Minibinder design against a bacterial HTH hxlR-type domain-containing protein

The target is an HTH hxlR-type domain-containing protein from bacteria.

Target sequence: MTKKRQAQYSCAMEASISVIGGKWKLPILVRLATGPKRYGELHRSVVGITEKMLTQQLRELEEDQIIQRKIYPVVPPKVEYSFTETGEKLTEVFKALELWGNEIFKPVEA

Starting binder sequence: PFYYLEGLSADEIDDVFYDLPDAYDVTNIEDEDEIEVSDEVLESEEFMESLRAIANHPKASDRIRRLLKIFERRRARKEREQQ

In silico complex, binder last:
């Protein structure tokens, strides 16, 4: 683990924020909730993220064992990111956030 | 020649250009010697010719050009060690 694994925390919520918090990690993880994604898919879908930042975030999430990187032994190489078993438990957290957001921030109706 | 890219859509080609340097961790590696690559890949003339072609493609990123430089340097080092 990086800086976040060394953080002290007073409750489980603070520990969770230390692992998945920040500007970029939740947007990345939400995309992974629908299944494995390639690097390019994540880069295209997380608006505004740079390649350097995306790689950094993915490596931190991988180091924290939330996601896993699979490199397929083909030419050219194929790389996919997906949740680990630990990370899959975040699916229910994302569902709760989506329900809350839909109740509070109603989309503009056409 | 771009024979590795034949039959691929624009998005699939884009994914190759992203996946190739990501597979070798080029973006995060400050010490180029830490990049893990098999001797089979380094000795494959077909792979290296494809990498050179990909690196010369208009869509090639700085990451791909850096990957080419790293692999070329490692091939040259390996060749010297065998002589």
């Amino acid at each position: 683990m990086t800086k976040k694994r060394q953080a002290q925390y007073s409750c489980a919520m603070e520990a969770s924020i230390s692992v998945i918090g920040g500007k970029w990690k939740l947007p990345i993880l939400v995309r992974l909730a629908t299944g494995p994604k390639r690097y390019g898919e994540l880069h295209r879908s997380v608006v505004g993220i740079t390649e350097k930042m995306l790689t950094q975030q993915l490596r931190e999430l991988e180091e924290d064992q939330i996601i896993q990187r699979k490199i397929y032994p083909v030419v050219p190489p194929k790389v996919e990111y997906s949740f680990t078993e630990t990370g899959e438990k975040l699916t229910e957290v994302f569902k709760a956030l989506e329900l809350w957001g839909n109740e509070i921030f109603k989309p503009v109706e056409a | 020649p771009f024979y590795y890219l034949e039959g691929l859509s624009a998005d699939e080609i884009d994914d190759v250009f992203y996946d190739l340097p990501d597979a070798y961790d080029v973006t995060n590696i400050e010490d180029e010697d830490e990049i893990e690559v098999s001797d089979e890949v380094l000795e494959s003339e077909e792979f290296m010719e494809s990498l050179r072609a990909i690196a010369n493609h208009p869509k090639a990123s700085d990451r791909i050009r850096r990957l080419l430089k790293i692999f070329e340097r490692r091939r040259a080092r390996k060749e010297r060690e065998q002589q």

All structures and binding effects described here, however plausible, are computed predictions and have not been measured.

The first variant, Tyr4Gln/Ile29Leu, ranks better than the starting binder and becomes the baseline, the design on which further edits are made. Both positions lie in loops. Gln4 gives up most of the tyrosine's packing against target Pro76, while Leu29 gains a contact with target Glu51. The binder also shifts: its Tyr24 engages target Arg59, and its Asp22 loses polar contacts with target Arg59, Arg69 and Tyr81. The gain could come from either edit.

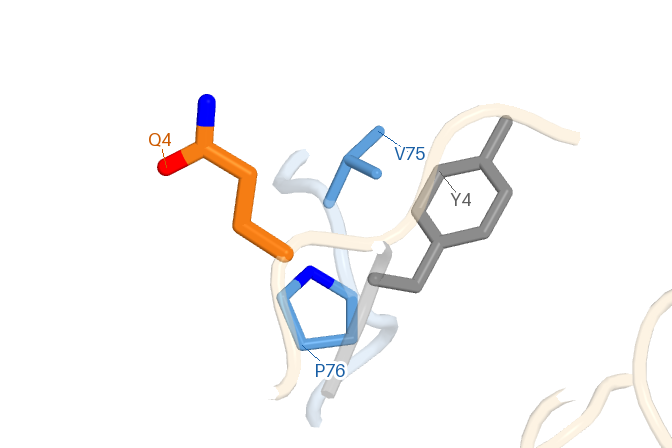
Tyr4Gln beside target Val75 and Pro76, with the old side chain in gray, the new one in orange and target residues in blue. Here and below, any dashes link polar atoms that lie close in one sampled model; the text counts only contacts that most of the models share.

Asp11Glu/Tyr18Asp ranks far worse and is dropped. In helix 1 of the baseline, Asp11 forms a salt bridge with target Arg44, and Tyr18 lies against target Tyr39 and Gly40 while hydrogen bonding to Glu51. The variant cannot be placed reliably on the target, so there are no new contacts to explain the result.

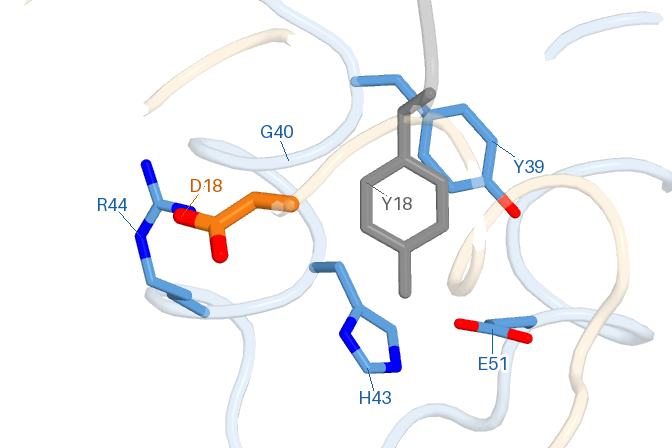
Tyr18Asp, overlaid on the baseline pose, near target Tyr39, Gly40 and Glu51.

Val16Ala/Glu30Asp/Ile70Val is predicted to diminish binding, so the baseline stays. Ala16 in helix 1 no longer reaches target Pro76. In the loop, Asp30 trades a hydrogen bond to the backbone of target Glu51 for one to that of Lys52, and stops packing against Thr50 and Glu51. Position 70 in helix 4 makes no lasting target contact either way. Lost packing is a plausible cause.

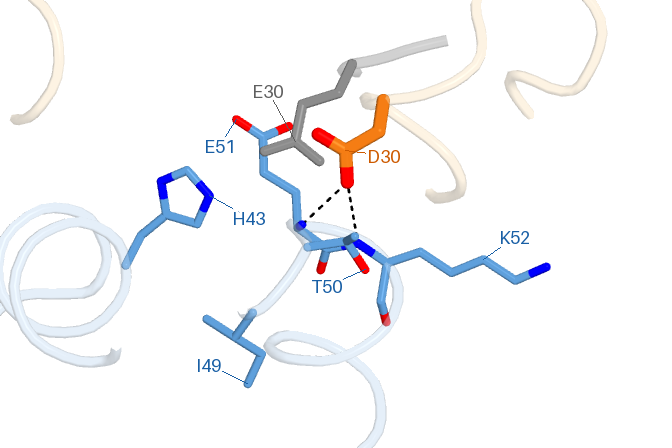
Glu30Asp next to target Thr50, Glu51 and Lys52.

Asp11Glu/Pro21Val/Glu30His is predicted to boost binding greatly, and all three edits carry forward. Glu11 keeps the salt bridge with target Arg44. His30 rests against target Lys52 and removes a negative charge from beside Glu51. Val21 has no consistent target contact, but replacing a proline may steady helix 1, and the neighboring Asp22 now forms salt bridges with target Arg59 and Arg69. No single edit can be given the credit.

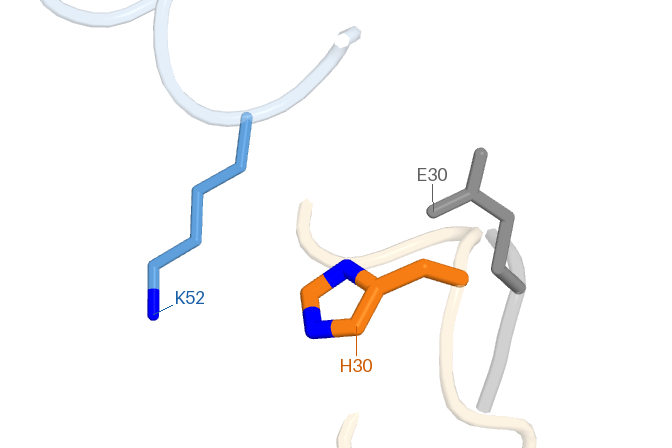
Glu30His beside target Lys52, with the earlier binder overlaid on the new pose.

With Glu11Trp/Asp15Glu/Arg63Trp, the design ranks far worse and is set aside. Trp11 still touches target Arg44 but cannot pair with its charge, and Trp63 in helix 4 loses the salt bridge to target Glu51. Glu15 in helix 1 adds a bridge to target Arg38, which apparently does not make up for replacing two charged partners with bulky, neutral rings.

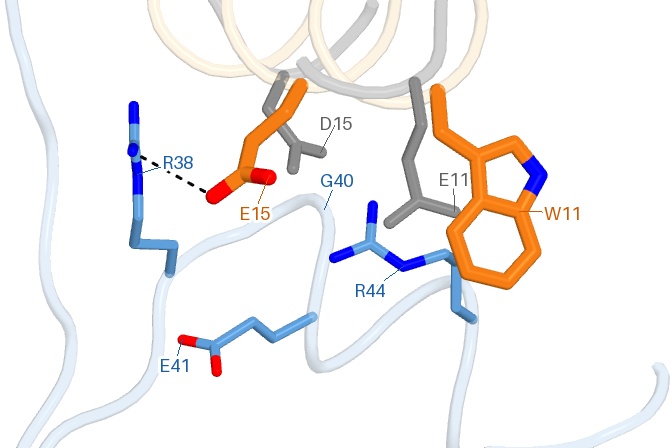
Asp15Glu and Glu11Trp near target Arg38, Glu41 and Arg44.

Tyr3Asp is predicted to be helpful and joins the baseline. The loop tyrosine lies along target Val74, Val75 and Pro76, with a backbone hydrogen bond to Val75. Asp3 keeps none of this, and the binder's salt bridges to target Arg59 also disappear, but binder Gln4 gains a hydrogen bond to the Val75 backbone. The loop may settle more favorably, though the contacts do not readily explain the gain.

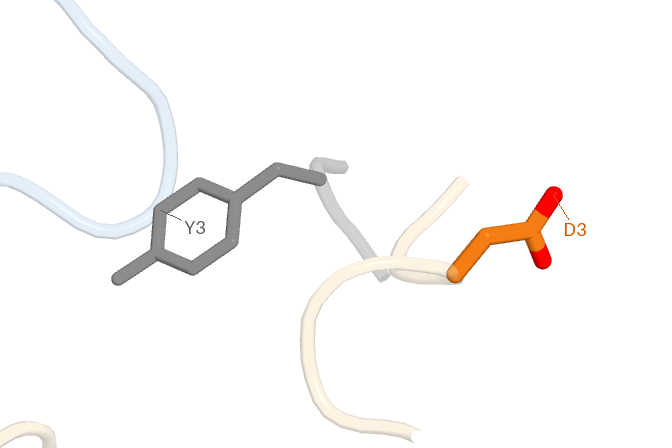
Tyr3Asp, with the earlier binder overlaid on the new pose and no target residue near enough to draw.

Asp19Gly/Asn28Asp ranks worse and is not kept. Asp19 in helix 1 pairs with target Arg38, packs against Lys78 and Val79, and hydrogen bonds to the Val79 backbone. Glycine leaves only glancing contacts and also tends to loosen helices. Loop position 28 only grazes target Lys52 before and after, so position 19 is the likelier cause.

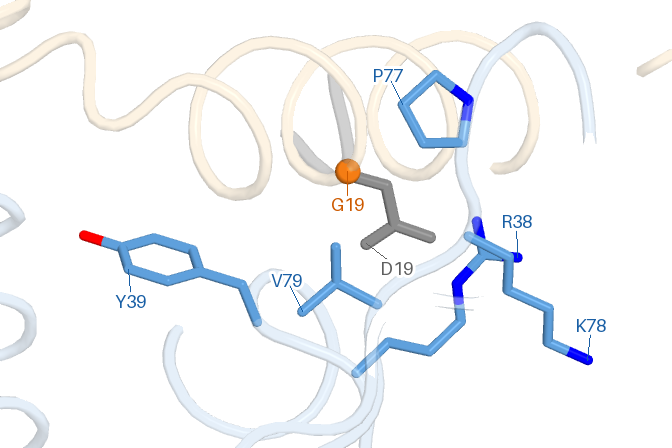
Asp19Gly among target Arg38, Lys78 and Val79.

Asp22Thr/Lys69Ala is predicted to be harmless, but offers no gain and leaves the baseline unchanged. Thr22 loses the salt bridge to target Arg69 and the hydrogen bond to Tyr81. It keeps its backbone hydrogen bond to Arg69 and fits against target Arg69, Val79 and Tyr81, which may compensate. The binder's own position 69, in helix 4, stays off the interface.

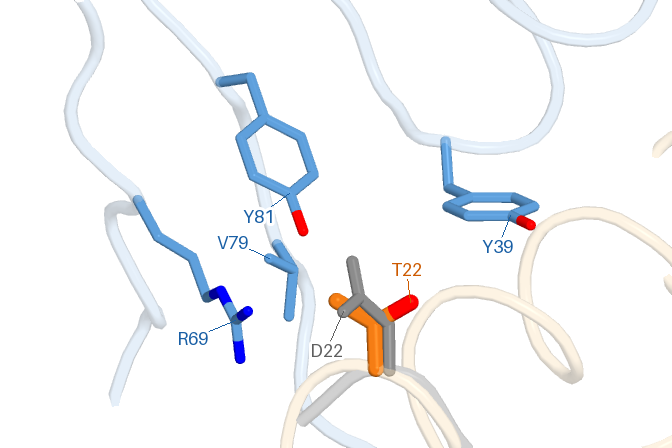
Asp22Thr among target Arg69, Val79 and Tyr81.

Asp15Glu/Asp19Tyr/Leu20Lys is predicted to be very harmful and is discarded. In the baseline, these helix 1 residues meet target Arg44, Arg38 and Pro77, respectively. No dependable structure of the complex emerges for the variant. Possibly tyrosine is too bulky for the site that holds the aspartate, or lysine is a poor partner for the nonpolar proline ring.

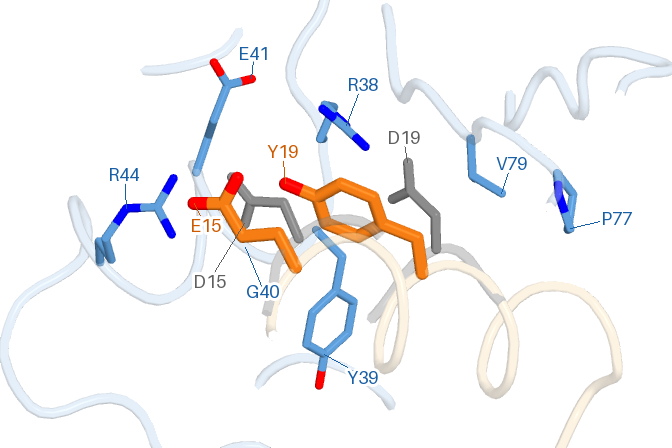
Asp19Tyr and Asp15Glu, overlaid on the baseline pose, near target Arg38, Arg44 and Val79.

Phe2Ile/Asp19Tyr/Glu46Ile ranks far worse, and the baseline stands. Phe2 in the opening loop normally covers target Val75 and Pro76, and Glu46 in helix 3 also touches Val75. The variant's placement is too uncertain to read contacts from. Asp19Tyr is shared with the previous variant, which makes it a suspect without isolating it.

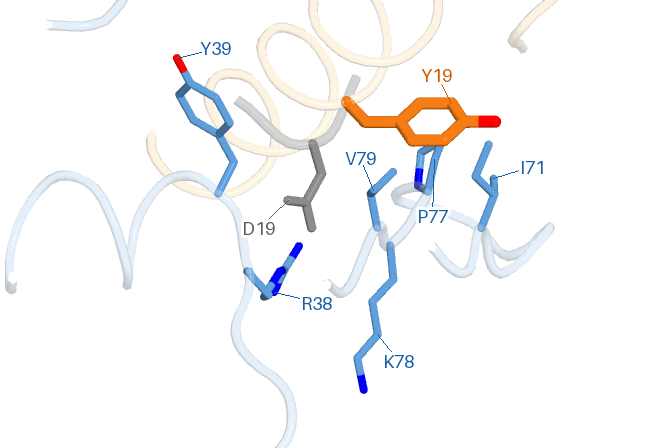
Asp19Tyr near target Arg38, Lys78 and Val79.

Leu20Ile ranks about level with the baseline and is not adopted. Isoleucine preserves the contact with target Pro77 and extends it to Pro76, which binder Ser50 now touches too. This helix 1 position seems to accept either hydrophobic shape, and the extra contacts bring no predicted benefit.

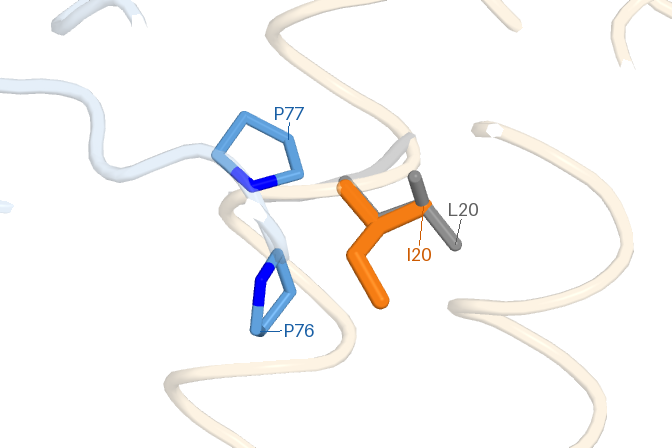
Leu20Ile beside target Pro76 and Pro77.

The pair Phe2Ile/Asp22Ala is predicted to diminish binding and is left out. Ile2 only brushes target Val75 and Pro76, where the phenyl ring packs. Ala22 retains the backbone hydrogen bond to target Arg69 and touches Val79, but loses the salt bridge and its contacts with Tyr81. Either loss could account for the result.

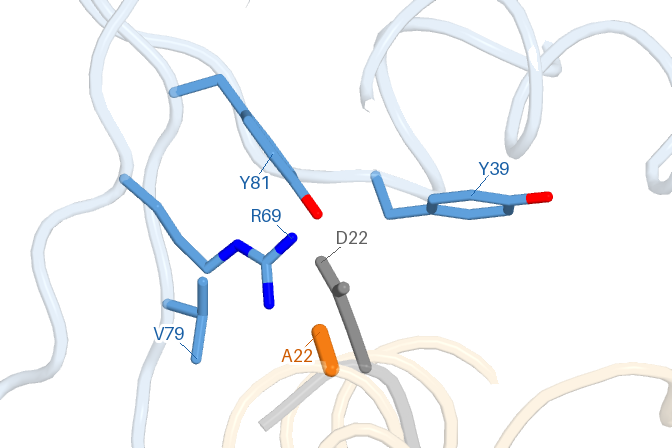
Asp22Ala among target Arg69, Val79 and Tyr81.

Asp19Thr/Asp22Ile/Arg63Lys ranks far worse and goes no further. The edits remove the acids that pair with target Arg38 and Arg69 and change the basic partner of target Glu51. No trustworthy binding arrangement is found. Since position 22 can give up its charge to threonine without cost, the loss of Asp19 is again a reasonable suspect, although Ile22 and Lys63 may contribute.

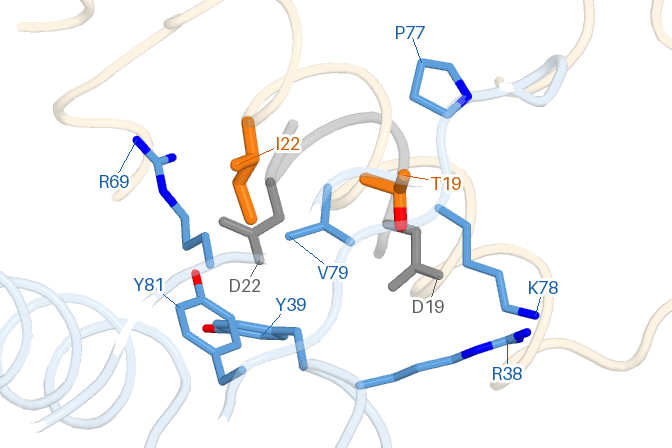
Asp19Thr and Asp22Ile near target Arg38, Arg69, Val79 and Tyr81.

Ala23Ile/His30Glu/Ser50Asp is predicted to be harmful and is not retained. Ile23 in helix 1 adds target Val79 to the alanine's contacts with Ile71 and Pro77. Glu30 hydrogen bonds to the backbone of target Glu51 but brings the two acids close, and Asp50 in helix 3 loses a faint contact with target Val75 and Pro76. Elsewhere, binder Asp25 loses its bridge to target Arg69 and binder Glu46 leaves Val75, which may outweigh the added packing.

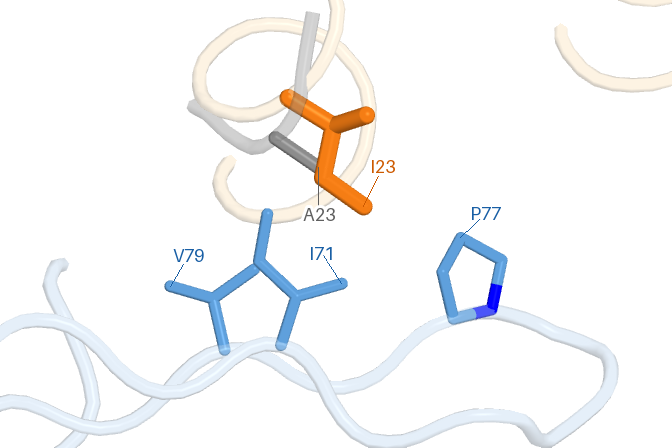
Ala23Ile beside target Ile71, Pro77 and Val79.

On its own, Asp22Thr ranks about the same as the baseline, which keeps its aspartate. Threonine again preserves the backbone hydrogen bond to target Arg69 and nestles against Arg69, Val79 and Tyr81. With the edit isolated, the salt bridge appears dispensable, at least when packing takes its place.

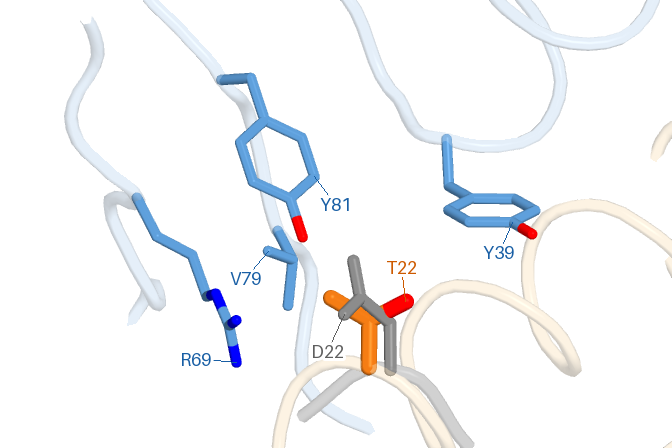
Asp22Thr with target Tyr39, Arg69, Val79 and Tyr81.

Tyr18Asp/His30Asp is predicted to be harmless, though it does not replace the baseline. Asp18 still touches target Tyr39 but loses Gly40 and Glu51, and Asp30 puts a negative charge near target Glu51. The contacts do not explain why this costs so little. Tyr18Asp and Asp11Glu have now each been tolerated, so their poor showing together probably depends on the combination or on the earlier baseline.

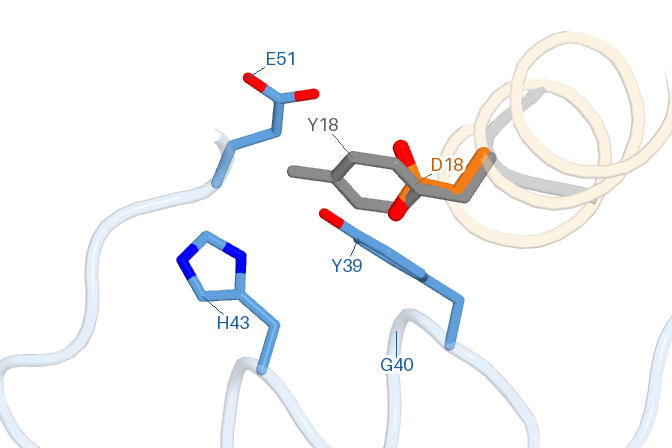
Tyr18Asp near target Tyr39, Gly40, His43 and Glu51.

Glu11Lys/Glu46Trp ranks worse, and neither edit is kept. Lys11 still lies against target Arg44, but a salt bridge has become a meeting of two positive charges. Trp46 touches target Val75, as the glutamate does, so repulsion at position 11 is the more likely explanation.

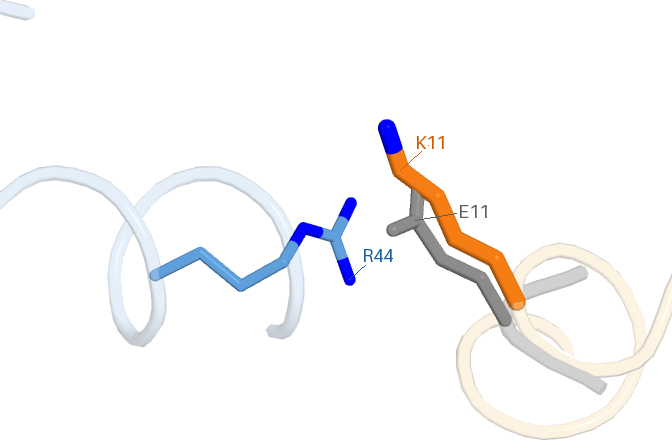
Glu11Lys beside target Arg44.

Gln4Tyr/Glu11Asp/His30Glu, which restores three starting residues, is predicted to diminish binding and is dropped. Tyr4 exchanges the hydrogen bond to target Val75 for contact with Pro76, the shorter Asp11 loses target Arg44 in this setting, and Glu30 returns to the side of acidic target Glu51. Binder Asp22 and Asp25 regain salt bridges to target Arg59, evidently without offsetting these changes.

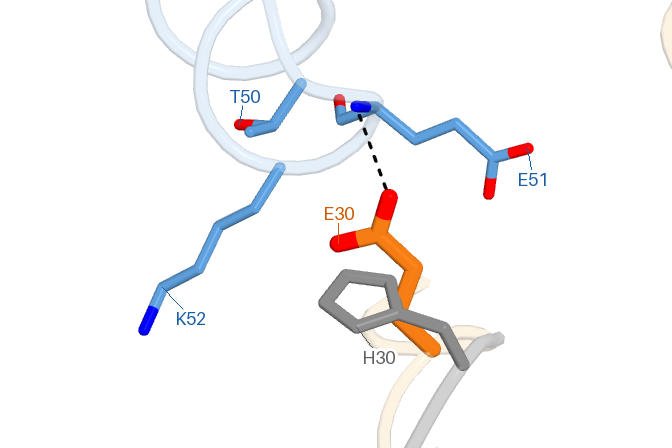
His30Glu next to target Thr50, Glu51 and Lys52.

The best design carries Tyr3Asp/Tyr4Gln/Asp11Glu/Pro21Val/Ile29Leu/Glu30His. It ranks far better than the starting binder, and its interface is predicted with confidence.

Final binder sequence: PFDQLEGLSAEEIDDVFYDLVDAYDVTNLHDEDEIEVSDEVLESEEFMESLRAIANHPKASDRIRRLLKIFERRRARKEREQQ

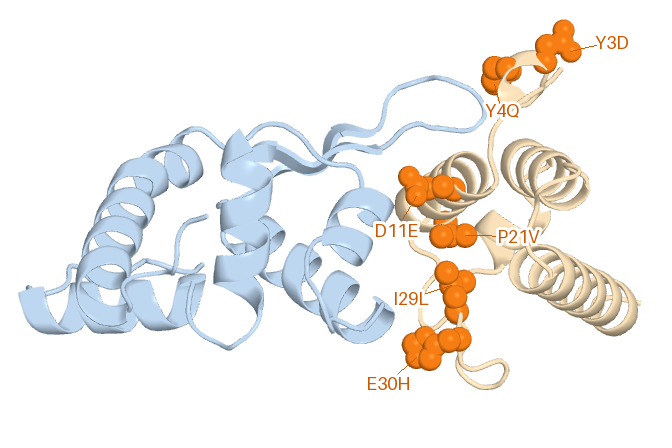
The final complex, with the target in pale blue, the binder in pale orange and side chains that differ from the start as orange spheres.

For this target, the predictions favor an acidic helix 1 and following loop facing the target's arginines: Glu11 and Asp15 against Arg44, Asp19 against Arg38, and Asp22 and Asp25 against Arg69. Asp19, which also bonds to the backbone of target Val79, looks the most important to keep, since every variant that replaces it ranks worse, though always alongside other edits. Position 22 accepts threonine as readily as aspartate. Binder Arg63 supplies the opposite charge for target Glu51.

The target's nonpolar stretch from Val75 to Pro77 is best matched, in these models, by hydrophobic side chains on the binder: Phe2, Val16, leucine or isoleucine at 20, and the small Ala23, with Gln4 hydrogen bonding to the target backbone. Aspartate is favored over tyrosine at binder position 3, while Val21, Leu29 and His30 are supported only as parts of combined edits. The predictions argue against a positive or bulky neutral residue at 11, trimming Phe2 or Val16, replacing Arg63, and returning to glutamate at 30, although each warning rests on variants with several edits.